The starting design was a 63-residue minibinder that laid its third and fourth helices against ADP-ribosylation factor 1 from Hexamita inflata.

Target sequence: MCQYQNIVKIPLKTFFKCNNSHTQRNILLVGLDSCGKSAILRQIKPIFSKIIKHHNFIGFQVKQVSTKHVQITAFDLGGGQYMMRAYQQYFENTTHLVFVVKTNYTSYELSQIKFFMNAFLNNNKLKNAKFALILNRNGGKSVEKDDFIIEELNFEFVNREKTVLKTREEIQNYFGV

Starting binder: MKFEEAEKLLRARGNPEAEEYIERLKNNPKLFEELQKFLEVFKLDPDAFIEYIEDVLRKRLAQ

Backbone model:
């Protein structure tokens, strides 16, 4: 283990802690492996404090980035049903649920995202969280597939405050940065 | 979870690769120890832990 990683033994409740301030944004940022979450975090990283936590397990890594007013918890979706128990440990006090989707995803990848969206949105601990969908164009500018993806994921039927985020500025404004 | 229990559960699931999974864990006790951190932190039941082990080892074998 390199000295560059947070390998300190952390009490169990500290792993899962969200900020409890009513003015705080507690953002849960998720997507399939390689969906662009790291690039998004890099885009907004200069605005955050330098406190970054990494929680590393074989097959599951959680990154937490926080400022005085915003906490972002980010992890990859995947694996079997056993992973839902791990994901749920990070749901408490979440104010914003954010999914990242690449515009070049296949129908299979979209069906995986749809499954996780339904599972997360129907969870009691996330019932009050606002929802956002980030469409990651992987550097492209085409909006050609946006409507297809939004329709395929049944975005219009999501029953809560919701939005689609497509640009760096939109993402930064949504994250309060 | 003791390794002997994991051995039994891996075999009971009927995965044709179970014996190779068991052999890899026998040859790498640190790997089993690291996998158990996931069980302990997230309080997995035994079946969920075995699924996790199978996913990890399957991905390593596919490489």
């Amino acid at each position: 283990m390199c000295q560059y990683q947070n390998i300190v033994k952390i009490p169990l409740k500290t792993f899962f802690k969200c900020n409890n301030s009513h003015t705080q944004r507690n953002i849960l940022l998720v997507g399939l492996d390689s969906c662009g979450k790291s690039a998004i975090l890099r885009q907004i990283k200069p605005i955050f404090s330098k406190i970054i936590k990494h929680h590393n397990f074989i097959g599951f890594q959680v990154k937490q980035v926080s400022t005085k007013h915003v906490q972002i918890t980010a992890f990859d979706l995947g694996g079997g049903q056993y992973m839902m128990r791990a994901y749920q440990q990070y749901f408490e006090n979440t104010t914003h649920l954010v999914f990242v989707v690449k515009t070049n995803y296949t129908s299979y990848e979209l069906s995986q995202i749809k499954f996780f969206m339904n599972a997360f949105l129907n969870n009691n601990k996330l019932k009050n969280a606002k929802f956002a969908l980030i469409l990651n164009r992987n550097g492209g500018k085409s909006v050609e597939k946006d409507d297809f993806i939004i329709e395929e994921l049944n975005f219009e039927f999501v029953n809560r405050e919701k939005t689609v985020l497509k640009t760096r500025e939109e993402i930064q404004n949504y994250f309060g940065v | 979870m003791k390794f002997e229990e994991a051995e039994k559960l891996l075999r009971a699931r009927g995965n044709p690769e179970a014996e190779e999974y068991i052999e890899r864990l026998k040859n790498n006790p640190k790997l089993f120890e690291e996998l158990q951190k996931f069980l302990e932190v997230f309080k997995l039941d035994p079946d969920a832990f075995i699924e996790y082990i199978e996913d990890v080892l399957r991905k390593r074998l596919a490489q």

On the binder's third helix, F38 and F42 sat among the target's F57, F60 and A86, with F42 also reaching Q89 and Y90. On the fourth, Y52 and D55 met the target's I58, G80 and Y82, while L44, in the connecting loop, rested against target R85. All structures and binding effects here were computed, with outcomes taken from an interface score rather than an experiment. Each round mutated the incumbent, the best design up to that point.

Round 1 paired F42S with E51L, and the predicted effect was negative. F42 had filled the space between target F57, F60, A86, Q89 and Y90, whereas the small serine reached only A86. L51 kept glutamate's contact with target Y82, but binder L44 left target R85 and D55 lost its hydrogen bond to the target G80 backbone. Lost aromatic bulk was a plausible cause.

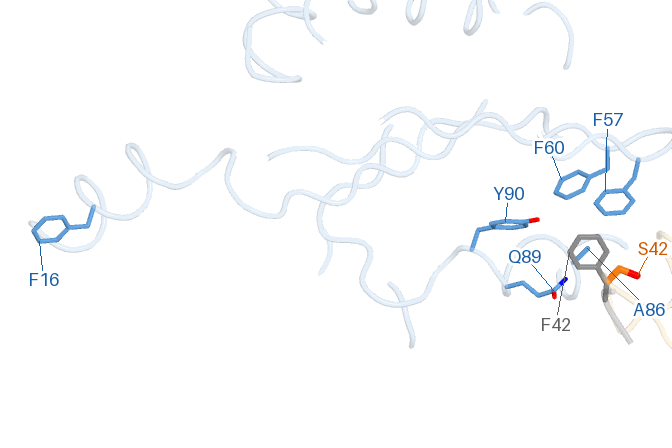
F42S near target F57, F60, A86, Q89 and Y90, with the old side chain gray, the new one orange and target residues blue. Each close-up shows one of several predicted models, with close polar atoms joined by dashes; only those that persist from model to model count as bonds in the text.

Round 2 combined K37G, V41M and F42I, and predicted affinity decreased. All three original residues had touched target F57, K37 only marginally. The variant could not be placed reliably, though glycine tends to weaken helices and isoleucine lacks a ring's broad face.

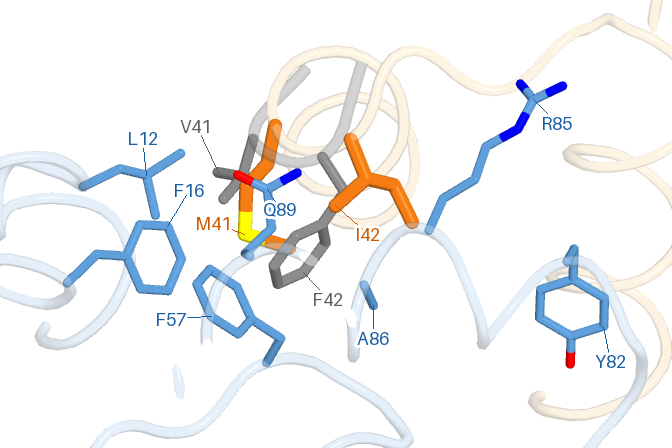
F42I and V41M near target F57, R85, A86 and Q89.

In round 3, V41N and L44Q were predicted to be very harmful. Polar amides replaced the hydrophobic side chains lying against target F57 and R85. That may have cost nonpolar burial, but there was no dependable pose to check.

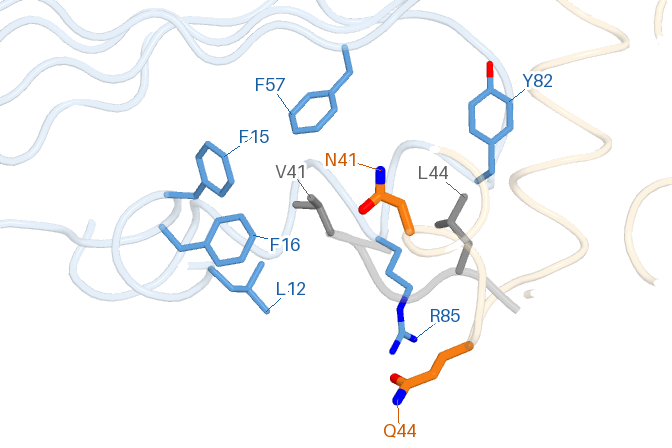
V41N and L44Q laid onto the earlier pose, near target F57, Y82 and R85.

L35F and A48Q, in round 4, made the design far less likely to bind, by the model. L35 had touched target I58, and A48 target Y82. Both replacements were larger, but the uncertain placement left the cause open.

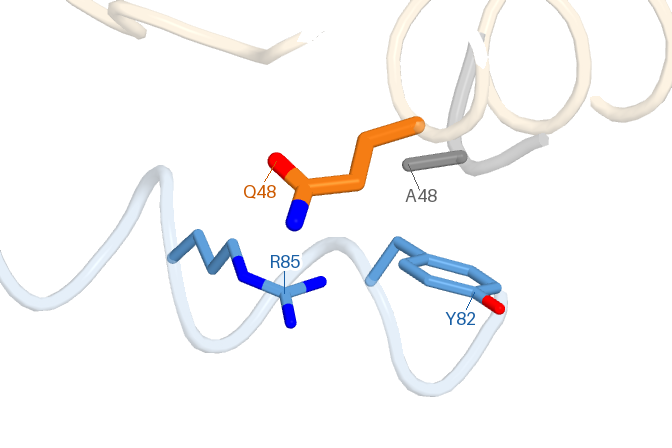
A48Q beside target Y82 and R85.

Round 5 tried L31M, L35Y and V56L, which proved far inferior by the score. The original residues surrounded target I58, with L31 just grazing it. No trustworthy pose emerged; alongside round 4, this hinted that an aromatic ring fitted poorly at binder position 35.

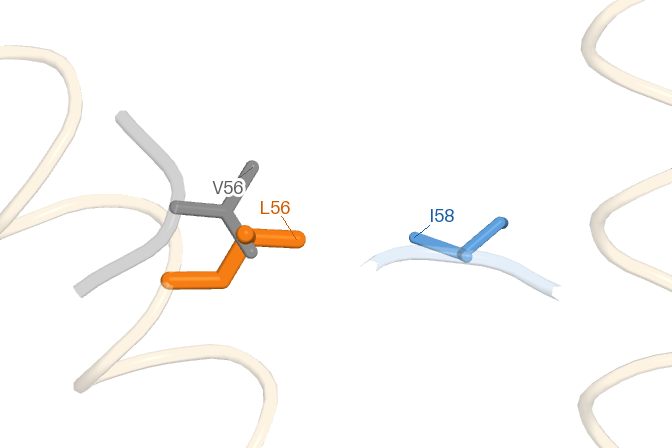
V56L beside target I58.

With F42L, E51M and V56I in round 6, predicted affinity fell sharply. These positions had faced the target's F60 and Y90 patch, Y82 and I58, respectively. The binding mode became uncertain, and hydrophobicity alone was apparently not enough.

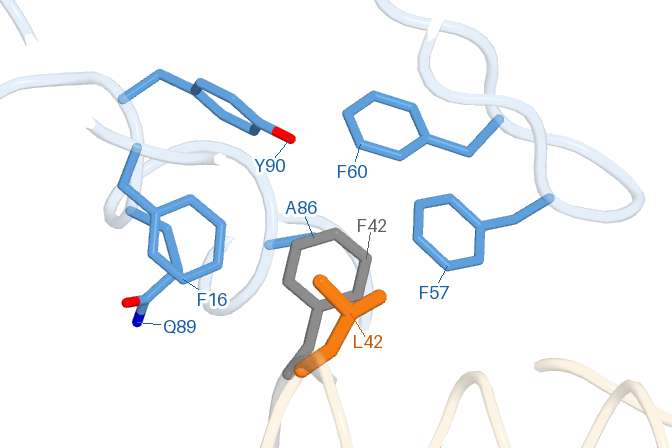
F42L laid onto the earlier pose, near target F57, F60, A86 and Y90.

Round 7 brought L44Y, Y52F and D55T, with a strongly negative predicted effect. Y52 had hydrogen-bonded to the target I58 backbone, and D55 to target G80 and Y82. Phenylalanine lacks the hydroxyl, threonine lacks the carboxylate, and tyrosine added bulk where L44 had met target R85. Without a reliable pose, none could be singled out.

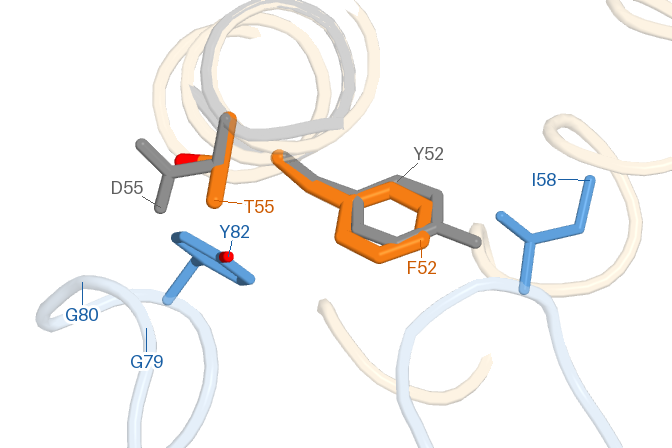
D55T and Y52F laid onto the earlier pose, near target I58, G80 and Y82.

L31V and F42N were predicted to be very harmful in round 8. L31 had only skimmed target I58, so swapping the well-surrounded F42 ring for a small amide was the likelier cause, though the model settled on no convincing arrangement.

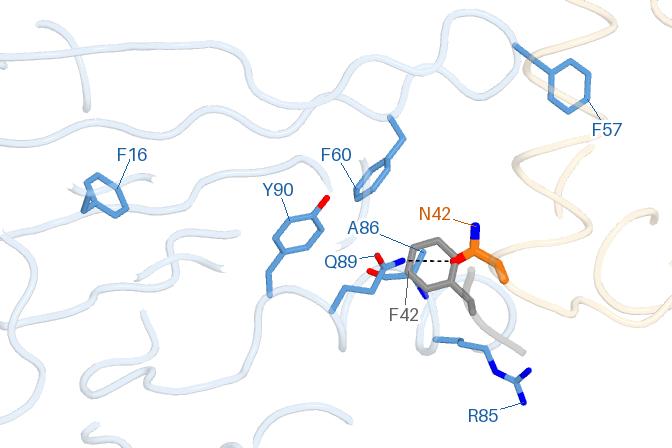
F42N near target F57, F60, A86, Q89 and Y90.

Round 9 introduced F42Y and A48L, and predicted affinity increased. Tyrosine kept phenylalanine's contacts and added a hydrogen bond to target Y90, suggesting a site that suits a ring with a polar tip. Leucine extended alanine's reach from target Y82 to Q81. Binder L44 also gained target Y82, while D55 lost its bond to the target G80 backbone. Either mutation could have driven the gain, and both entered the incumbent.

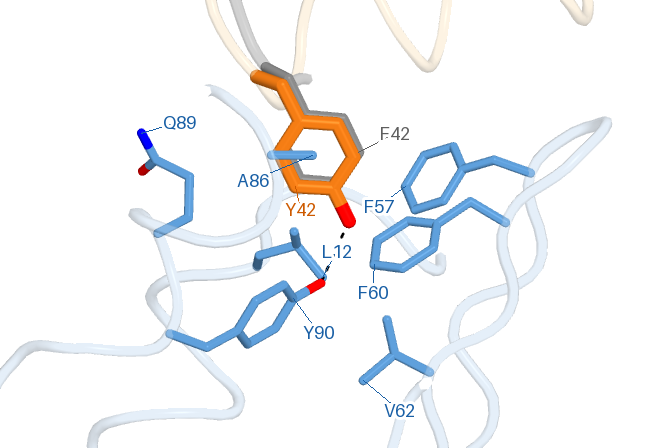
F42Y among target F57, F60, A86, Q89 and Y90.

Round 10 added F3L, L35M and Y52M, and the result was superior by the score. Binder position 3 had no lasting target contact before or after. M35 switched from target I58 to F57, while M52 gave up tyrosine's backbone hydrogen bond, kept target I58 and Y82, and gained F57. Binder L31 and E34 also closed on F57, and F38 traded target F60, Y82 and A86 for H55. Flexible methionines may have helped enclose the F57 ring. All three mutations were carried forward.

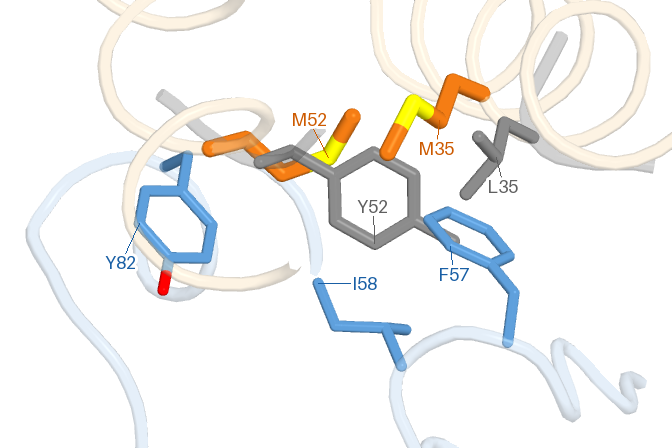
Y52M and L35M around target F57, I58 and Y82.

E34D, K43R and E51T made binding less likely, by the model, in round 11. Each kept its contact: target F57, a backbone hydrogen bond with target R85, and target Y82, respectively. Binder Y42, however, lost target F60 and its hydrogen bond to Y90, bonding instead with R85 and Q89. The contacts did not reveal why it shifted.

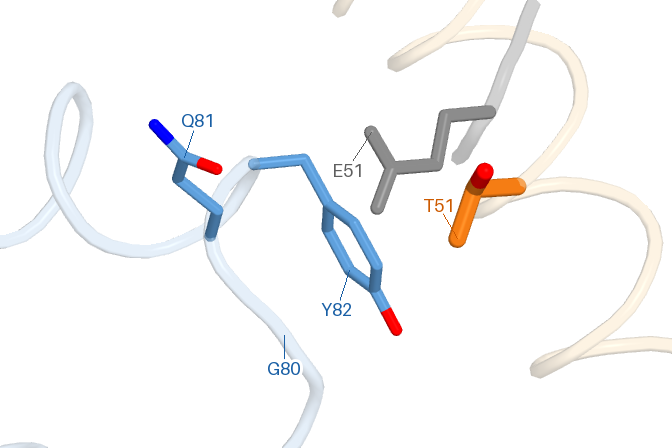
E51T near target G80, Q81 and Y82.

In round 12, the predicted effect of E34Q and K43G was negative. Q34 still met target F57, but G43 lost lysine's backbone hydrogen bond and only brushed target R85, perhaps because glycine loosened the loop. Binder Y42 shifted as in round 11.

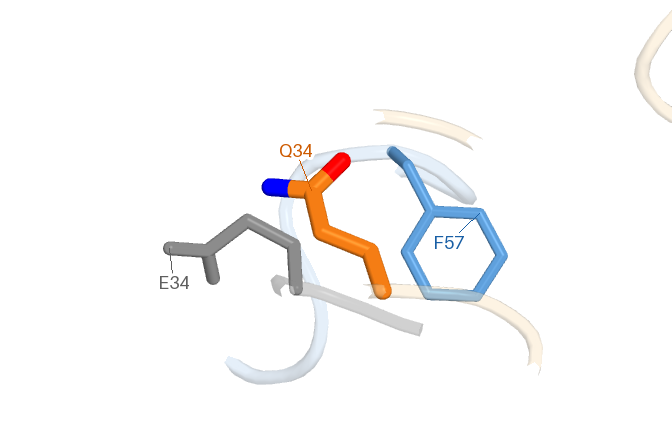
E34Q beside target F57.

Round 13 paired E34Q with V41T, and predicted affinity dropped steeply. E34 had lain against target F57, while V41 now barely reached target K53. No reliable pose explained the loss, but E34Q had done less damage in round 12, casting suspicion on the polar threonine.

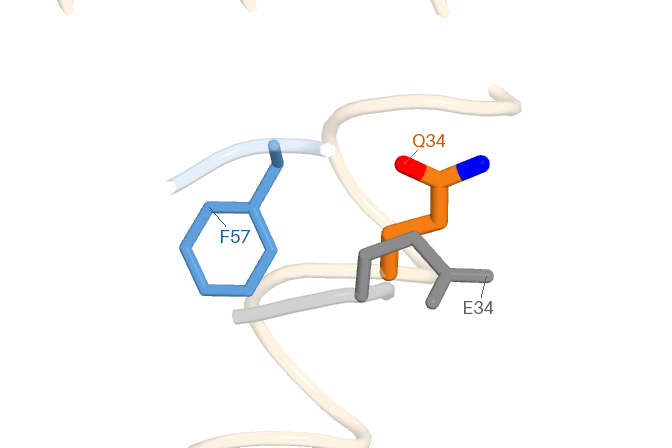
E34Q laid onto the earlier pose, beside target F57.

M35I and L48V, in round 14, were far inferior by the score. I35 touched target I58 instead of F57, and binder F38, M52 and V56 also lost F57, with F38 returning to target F60 and A86. The shorter V48 kept target Y82 but missed Q81. These beta-branched residues seemed to undo much of the earlier packing.

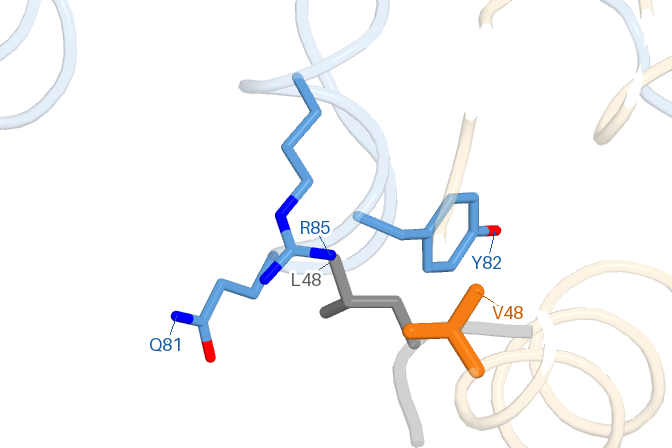
L48V near target Q81, Y82 and R85.

Round 15 tested R24Y, K26R and E34Q, which were predicted to be harmful. Positions 24 and 26, on the binder's second helix, had no persistent target contact in either form, and Q34 retained target F57. Apart from the same Y42 shift, the contacts offered no explanation.

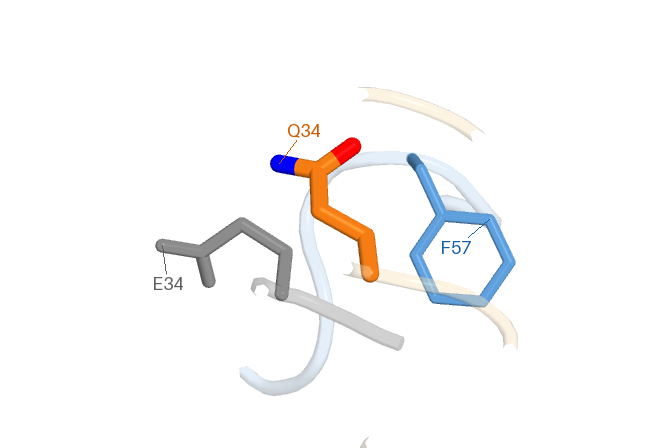
E34Q next to target F57.

With L31T and R60I in round 16, predicted affinity decreased. Threonine scarcely reached target F57, which leucine had covered, and isoleucine could not replace arginine's hydrogen bond to the F57 backbone. Binder Y42 shifted again, a movement shared by such different variants that it may not reflect any particular mutation.

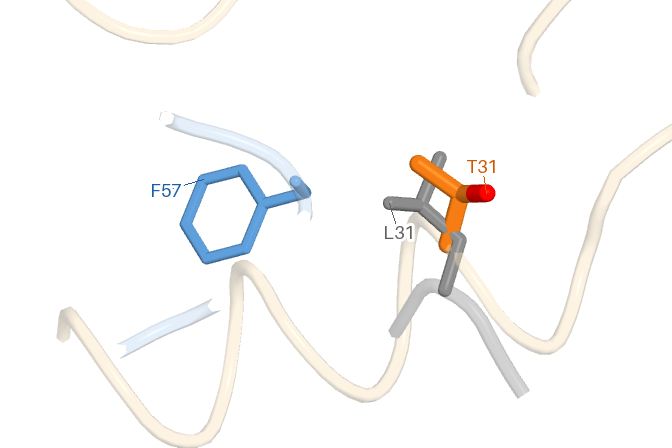
L31T beside target F57.

The best design overall came from round 10 and carried F3L, L35M, F42Y, A48L and Y52M. It was far superior to the start by the score, with a confidently modelled interface in which binder Y42 hydrogen-bonded to both target H55 and Y90.

Final binder: MKLEEAEKLLRARGNPEAEEYIERLKNNPKLFEEMQKFLEVYKLDPDLFIEMIEDVLRKRLAQ

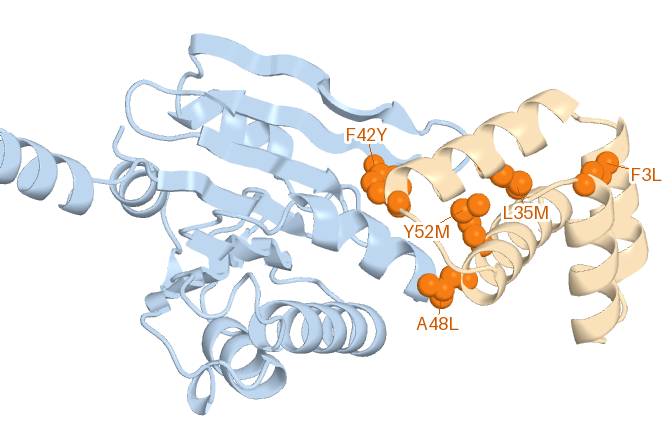
The whole final complex, with the target pale blue, the binder pale orange and side chains that differ from the start as orange spheres.

For this target, the predictions favored a nonpolar enclosure around its F57 and I58, built from binder L31, M35, F38, M52 and V56, with R60 bonding to the F57 backbone. Binder position 42 did best with an aromatic ring, particularly a tyrosine reaching target Y90. Along the target's Q81, Y82 and R85, the favored residues were leucines at binder positions 44 and 48, D55 as a hydrogen-bond partner for Y82, and K43 bonding to R85 through the backbone.

The model disfavored variants with nonaromatic residues at binder position 42, aromatic or beta-branched residues at 35, polar residues at 41, or replacements for the glutamates at 34 and 51. Because mutations always came in groups, these preferences remain inferences about each position.